The target is the ABM domain of the putative heme-binding protein HQ_1094A from Haloquadratum walsbyi.

Target sequence: GTMGMFYTVKSEYRGEFNDTFDTVGGILTEMDGHQQTDLMINLEDENDMFISSQWDAREDAMSFFRSDEFSETVEWGRDVLSERPRHVF

Starting minibinder sequence: SKEKEELAKELEKDFENLRKGGGLKIILEHKGYFYSQRTQKLMKNISKEEVKKIYNEVKKKFEQ

All structures and binding outcomes here are predictions from modelled interfaces, not measurements.

## Round 1: Positions 26 and 47

Ile26Thr/Ser47Pro is predicted to be neutral for binding, so the starting design remains the current lead. In the binder's second helix, Ile26 rests against a hydrophobic patch formed by target Phe6, Val88 and Phe89. The smaller, more polar threonine lets go of Phe89 but holds the others. Binder loop position 47 makes no lasting contact as serine or proline.

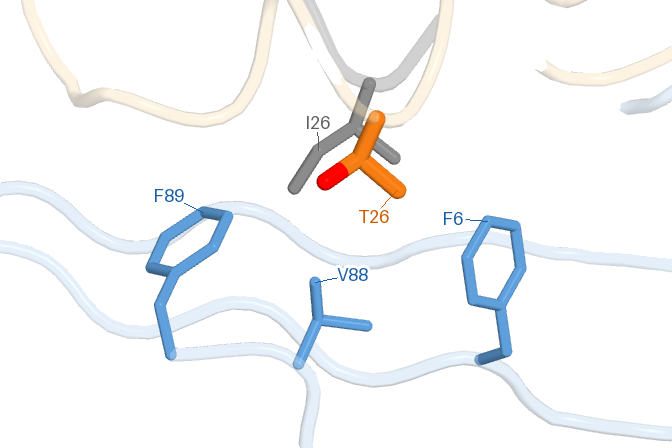
Ile26Thr beside target Phe6, Val88 and Phe89, with the old side chain gray, the new one orange and target residues blue. In every panel, a dashed line is a polar contact in that particular model; the text counts only contacts that most of the models share.

## Round 2: Positions 20 and 26

The predicted effect of Lys20Tyr/Ile26Val on binding is favorable, and this design becomes the current lead. Val26 keeps the isoleucine's contacts and adds target Phe50, while Tyr20, in the first helix, only grazes target Gln54, as lysine did. Binder Asn17 gains a backbone hydrogen bond to Gln54, and binder Gly21 loses one to target Thr2. Valine may fit the patch better, but neither change is tested alone.

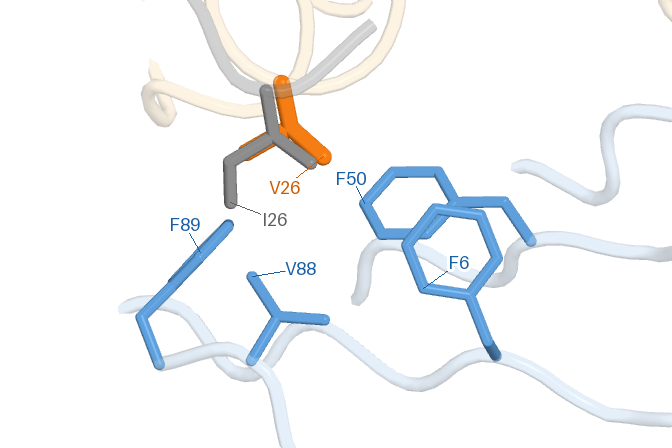
Ile26Val with target Phe6, Phe50, Val88 and Phe89.

## Round 3: Position 21

With Gly21Ser, the binder is predicted to be weaker than the current lead, and glycine stays. This first-helix glycine sits just within reach of target Thr2, Gln54 and Phe89. Serine hydrogen-bonds to target Ser52, makes a backbone bond with Thr2 and presses against Gln54, while binder Asn17 loses its bond to Gln54. The added side chain may disturb how the helix sits.

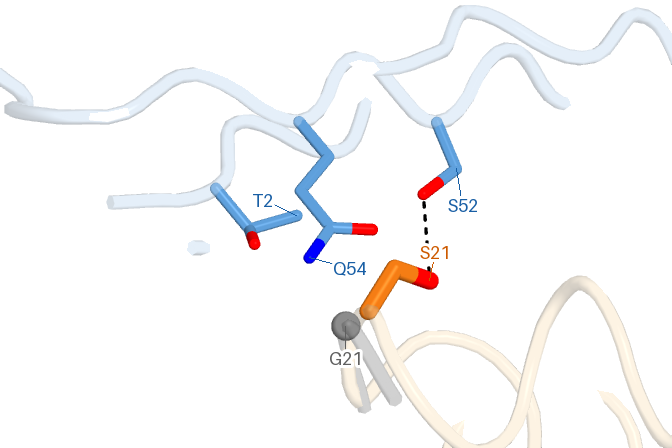
Gly21Ser with target Thr2, Ser52 and Gln54.

## Round 4: Positions 32 and 33

Gly32Lys/Tyr33Lys is computed to be unfavorable for binding and is dropped. Lys32, in the loop before the binder's strand, forms a salt bridge with target Asp48 but approaches the like-charged target Arg86. On the strand, Lys33 pairs with target Glu44 and gives up tyrosine's backbone bond to target Asn42. Binder Lys52 loses its own bridge to Glu44, so that pairing may merely replace an existing one.

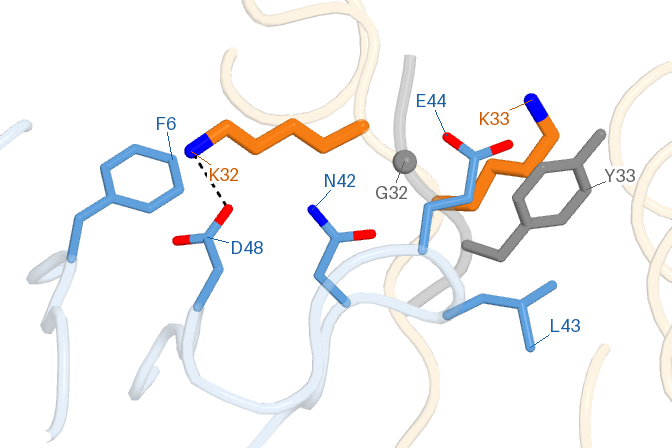
Gly32Lys/Tyr33Lys with target Asn42, Leu43, Glu44 and Asp48.

## Round 5: Position 26

The modelled effect of Val26Tyr on binding is detrimental, so valine stays. Tyrosine still meets target Val88 and Phe89 but loses Phe6 and Phe50. Its long ring seems to fit this patch less fully than a compact branched side chain, and new polar contacts elsewhere do not compensate.

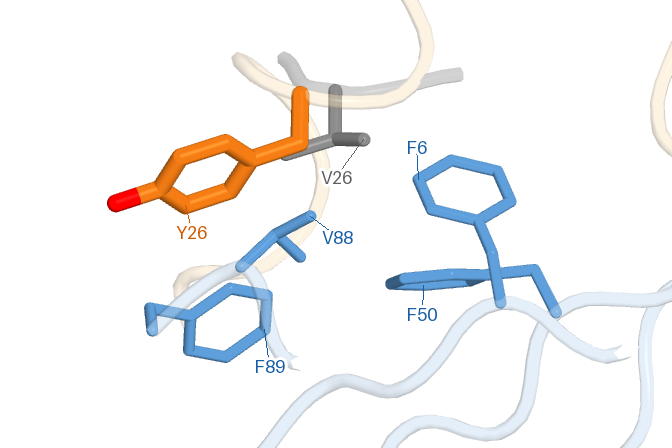
Val26Tyr with target Phe6, Phe50, Val88 and Phe89.

## Round 6: Positions 35 and 37

With Tyr35Phe/Gln37Glu, predicted binding is comparable to that of the current lead, which is retained. On the binder's strand, Phe35 preserves backbone pairing with target Ile41 and contact with target Leu43, but loses the packing against Ile41. In the third helix, Glu37 gives up glutamine's contacts with target Asn18 and Leu39 and lies near target Asp22, another negative charge.

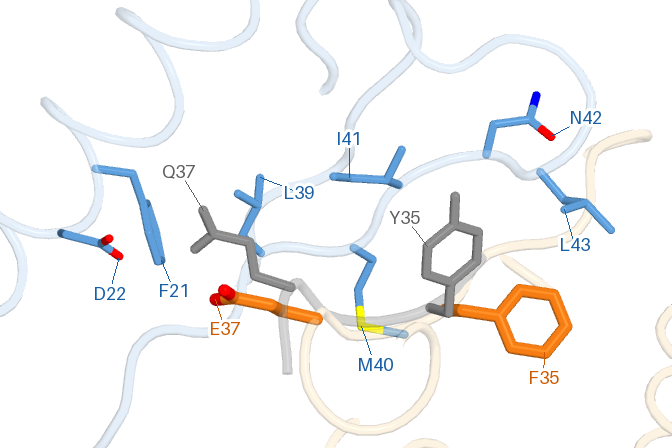
Tyr35Phe/Gln37Glu with target Asp22, Leu39, Ile41 and Leu43.

## Round 7: Position 33

Tyr33Phe is predicted to be unfavorable for binding and is not kept. Without the hydroxyl, this strand residue still makes backbone hydrogen bonds with target Asn42 and Leu43 and lies against Leu43 and Glu44. The contacts do not explain the decline.

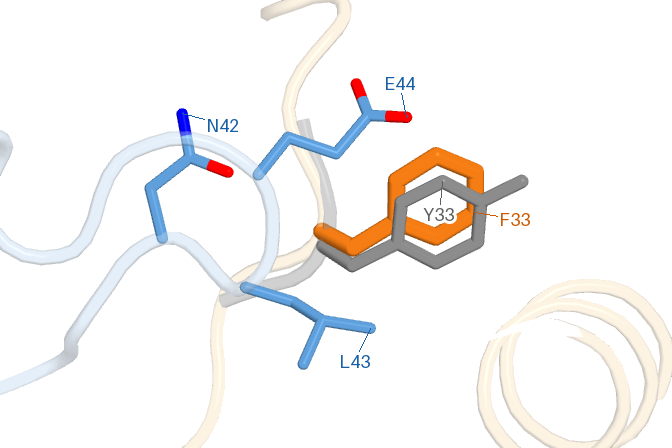
Tyr33Phe with target Asn42, Leu43 and Glu44.

## Round 8: Positions 10 and 35

The computed effect of Glu10Ala/Tyr35Leu on binding is slightly detrimental, and the current lead stands. Position 10, in the first helix, has no stable target contact either way. Leu35 maintains backbone pairing with target Ile41 but lacks the ring's packing against Ile41 and Leu43. Binder Val26 also slips from target Phe50 and Phe89, so reduced hydrophobic contact may account for the small cost.

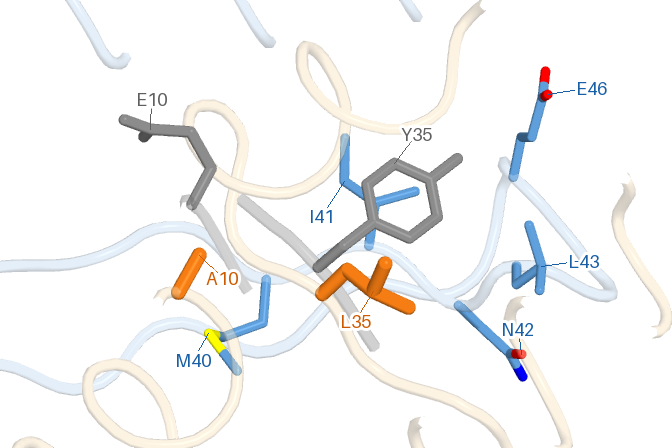
Glu10Ala/Tyr35Leu with target Met40, Ile41 and Leu43.

## Round 9: Position 32

With Gly32Lys, modelled binding is probably weaker than the current lead's, so glycine stays. Where glycine only brushes target Asn42, lysine forms a salt bridge with target Asp48. However, binder Tyr33 loses its backbone bond to Asn42, and binder Val26 loses target Phe50 and Phe89. The loop may need glycine's backbone freedom to position its neighbors.

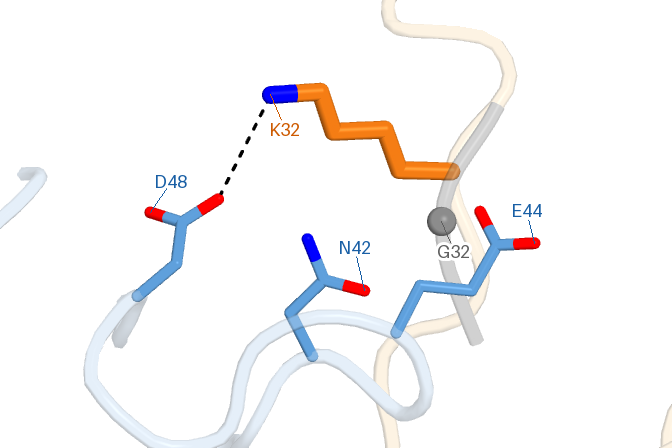
Gly32Lys with target Asn42, Glu44 and Asp48.

## Round 10: Positions 17 and 34

Asn17Ser/Phe34Ser is predicted to be strongly unfavorable for binding and is discarded. The model cannot place this binder reliably. In the current lead, first-helix Asn17 meets target Gln36 and Gln54, while strand residue Phe34 nestles among target Phe6, Met40, Ile41, Asn42, Asp48 and Phe50. Serine could hardly fill that largely hydrophobic site, making the missing ring the likelier cause, though the changes come together.

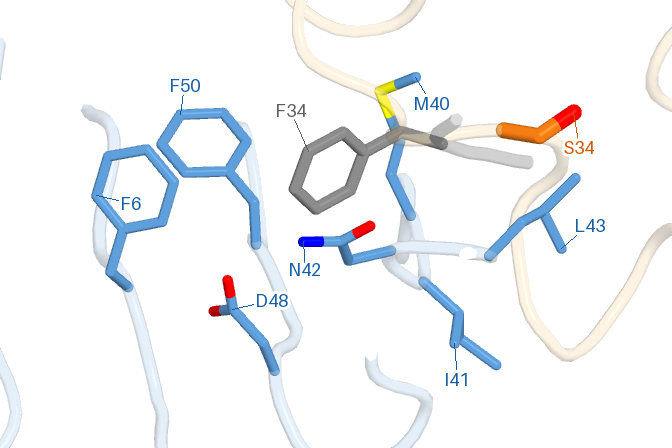
Phe34Ser with target Phe6, Met40, Ile41 and Phe50.

## Round 11: Positions 33 and 43

The predicted effect of Tyr33Lys/Met43Ile on binding is severely detrimental, and neither change is kept. Beforehand, binder Tyr33 covers target Leu43 and Glu44, and binder Met43, in the third helix, lightly touches that leucine. The variant has no dependable bound arrangement, so its contacts cannot show which change does the damage.

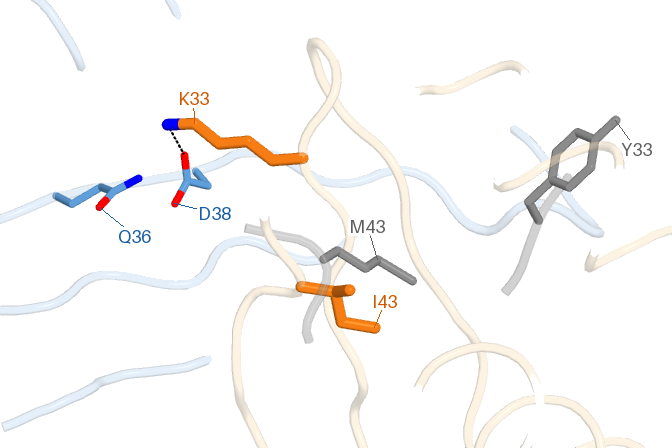
Tyr33Lys/Met43Ile with target Gln36 and Asp38, the old binder overlaid on the new pose.

## Round 12: Positions 17 and 26

With Asn17Ser/Val26Tyr, the design is expected to bind about as well as the current lead, which stays. Ser17 replaces asparagine's backbone bond to target Gln54 with hydrogen bonds to target Gln36 and Asp38. Tyr26 again loses target Phe6 and Phe50 but now bonds to the backbone of target Val88. These bonds may offset the cost seen in round 5. Tolerance of Ser17 here also points to Phe34Ser as the problem in round 10.

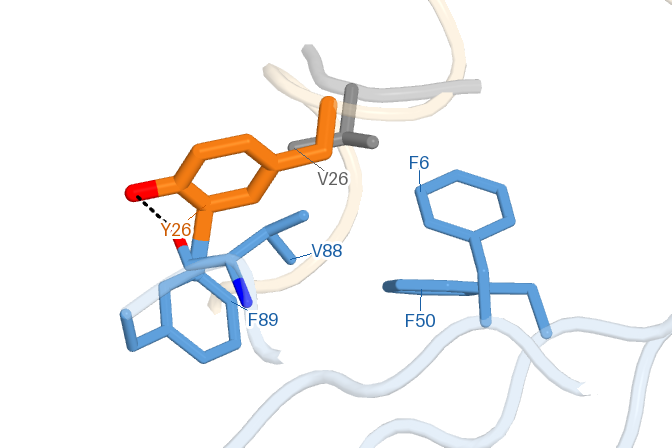
Val26Tyr with target Phe6, Phe50, Val88 and Phe89.

## Round 13: Position 35

Tyr35Ile is computed to be neutral for binding and is not adopted. Isoleucine retains backbone pairing with target Ile41 and contact with target Leu43, though its side chain no longer leans on Ile41. An aromatic ring appears dispensable here, perhaps because a branched hydrophobic residue also suits a strand.

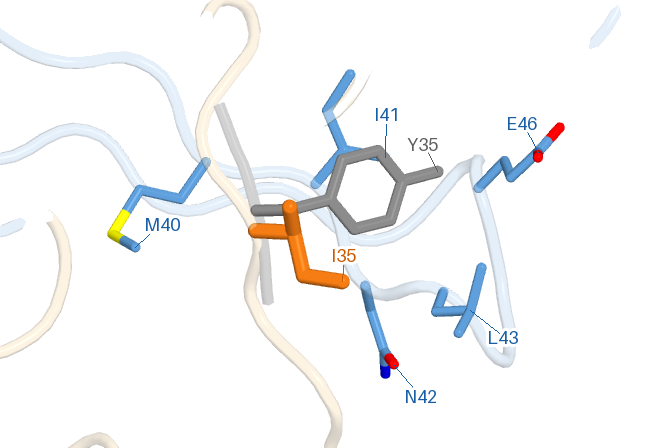
Tyr35Ile with target Met40, Ile41 and Leu43.

## Round 14: Positions 35 and 37

The modelled effect of Tyr35Leu/Gln37Arg on binding is favorable, and both changes enter the current lead. Where glutamine touched target Asn18 and Leu39, Arg37 lies along Leu39 and Ile41 and forms a salt bridge with target Asp22. Leu35 keeps only the backbone pairing, while binder Gln40 bonds to the Ile41 backbone and binder Met43 settles against target Leu43. Since Leu35 accompanied a slight decline in round 8, arginine's long, positively charged side chain is the likelier source of the gain.

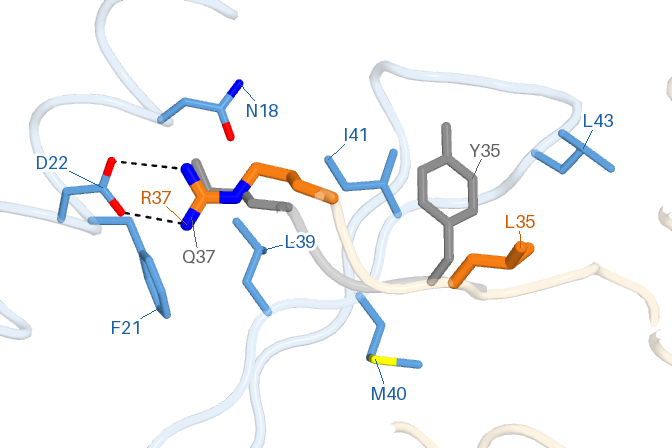
Tyr35Leu/Gln37Arg with target Asn18, Asp22, Leu39 and Ile41.

## Round 15: Position 23

With Gly23Met, the binder is predicted to be stronger than the current lead and replaces it. Glycine, in the second helix, scarcely reaches target Phe50 and Phe89. Methionine engages both, along with target Thr2, Gly4 and Val88. Binder Val26 cedes Phe50 and Phe89, while binder Ile27 gains target Phe6. A flexible hydrophobic side chain appears to fill space that was underused.

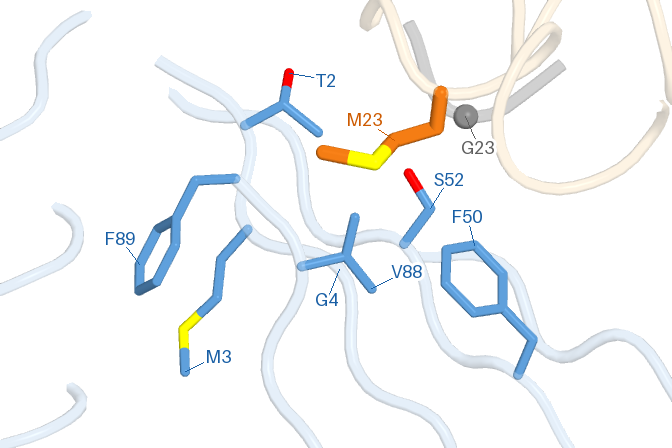
Gly23Met with target Thr2, Gly4, Phe50, Val88 and Phe89.

## Round 16: Position 48

Lys48Trp is predicted to be strongly unfavorable for binding and is dropped. Lysine, in the fourth helix, lies against target Leu43, whereas the tryptophan variant yields no trustworthy complex. The bulky ring may crowd this region, but there are no reliable contacts to confirm it.

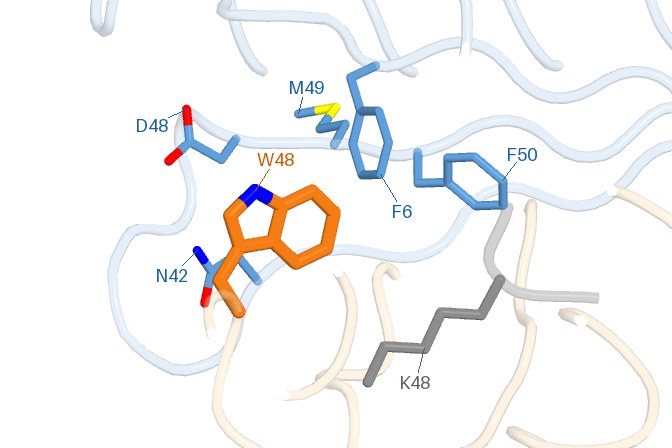
Lys48Trp with target Phe6, Asn42, Asp48 and Phe50, the old binder overlaid on the new pose.

## Round 17: Position 35

The computed effect of Leu35Gln on binding is detrimental, so leucine stays. Backbone pairing with target Ile41 survives, but binder Arg37 loses its packing there, and binder Gln40 trades its hydrogen bond to Ile41 for simple contact. A hydrophobic residue at 35 may help organize these neighbors even when its own side chain does not engage the target.

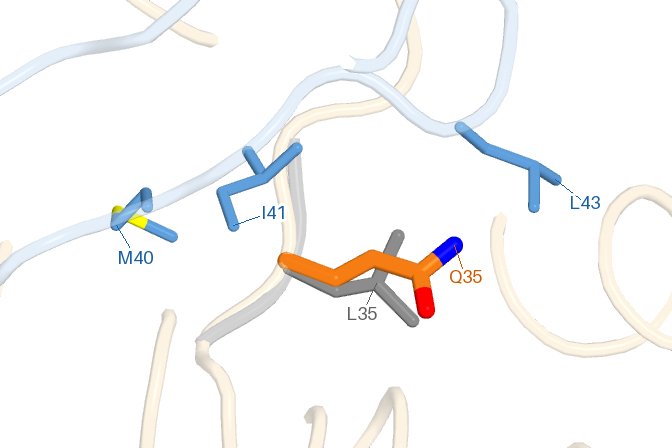
Leu35Gln with target Met40, Ile41 and Leu43.

## Round 18: Positions 23 and 48

With Met23Tyr/Lys48Leu, predicted binding is weaker than that of the current lead, which is retained. Tyr23 hydrogen-bonds to the target backbone at Thr2, Met3, Gly4 and Val88 but loses methionine's contact with Phe89. Leu48 touches target Leu43 as lysine did, yet binder Val51 and Lys52 both lose that contact. Burying a hydroxyl or loosening the fourth helix could each be costly, and this round cannot separate them.

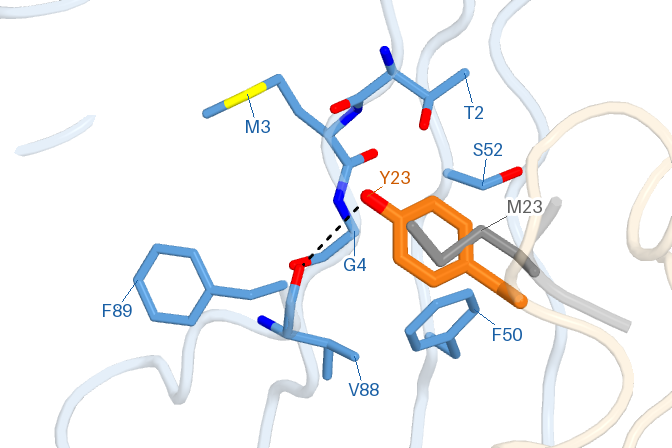
Met23Tyr with target Thr2, Met3, Gly4, Phe50 and Val88.

## Round 19: Positions 27 and 33

Ile27Thr/Tyr33Arg is predicted to be neutral for binding and is not carried forward. In the second helix, Thr27 keeps target Phe50 but loses Phe6. Arg33 preserves tyrosine's backbone bonds with target Asn42 and Leu43, still rests on Leu43, and adds a salt bridge and a backbone bond with target Glu44. These gains may balance the reduced packing, or both changes may simply be tolerated.

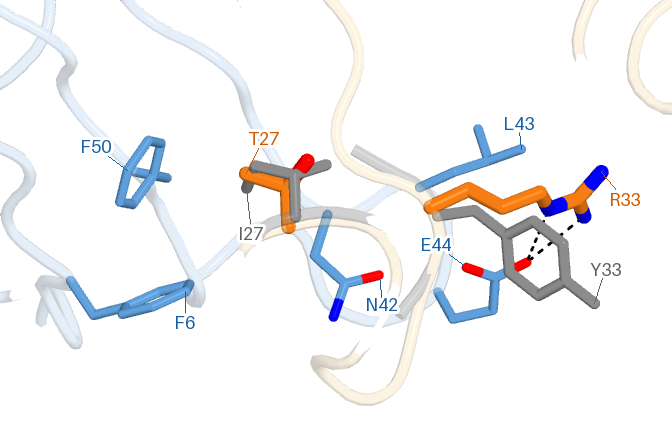
Ile27Thr/Tyr33Arg with target Phe6, Asn42, Leu43, Glu44 and Phe50.

## What the predictions favor

The best design comes from round 15, carries Lys20Tyr/Gly23Met/Ile26Val/Tyr35Leu/Gln37Arg, and is predicted to bind far better than the start, with a confidently modelled interface.

Final sequence: SKEKEELAKELEKDFENLRYGGMLKVILEHKGYFLSRRTQKLMKNISKEEVKKIYNEVKKKFEQ

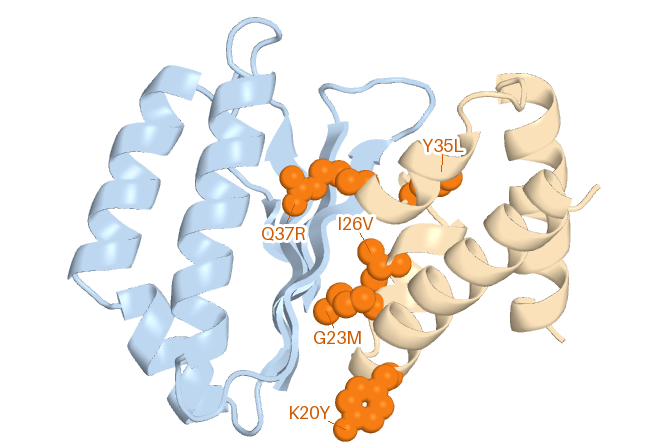
The final complex, with the target pale blue, the binder pale orange and side chains that differ from the start as orange spheres.

The predictions favor a binder strand whose backbone pairs with target Ile41 and Leu43, with binder Phe34 as the apparent anchor. Position 35 accepts several hydrophobic side chains but fares worse with glutamine. Position 33 favors tyrosine over phenylalanine; arginine is tolerated alongside Thr27, while both designs containing Lys33 decline. At 37, the best design uses arginine to span target Leu39 and Ile41 and reach Asp22.

Over target Phe6, Phe50, Val88 and Phe89, the predictions favor flexible methionine at binder position 23 and compact branched residues at 26 and 27. Tyrosine brings no gain in any design carrying it at 23 or 26. They also favor keeping binder Gly21 and probably Gly32, leaving binder Lys48, Val51 and Lys52 around target Leu43, and avoiding tryptophan at 48. Extra hydrogen bonds and salt bridges often fail to improve predicted binding when existing contacts are lost along the way.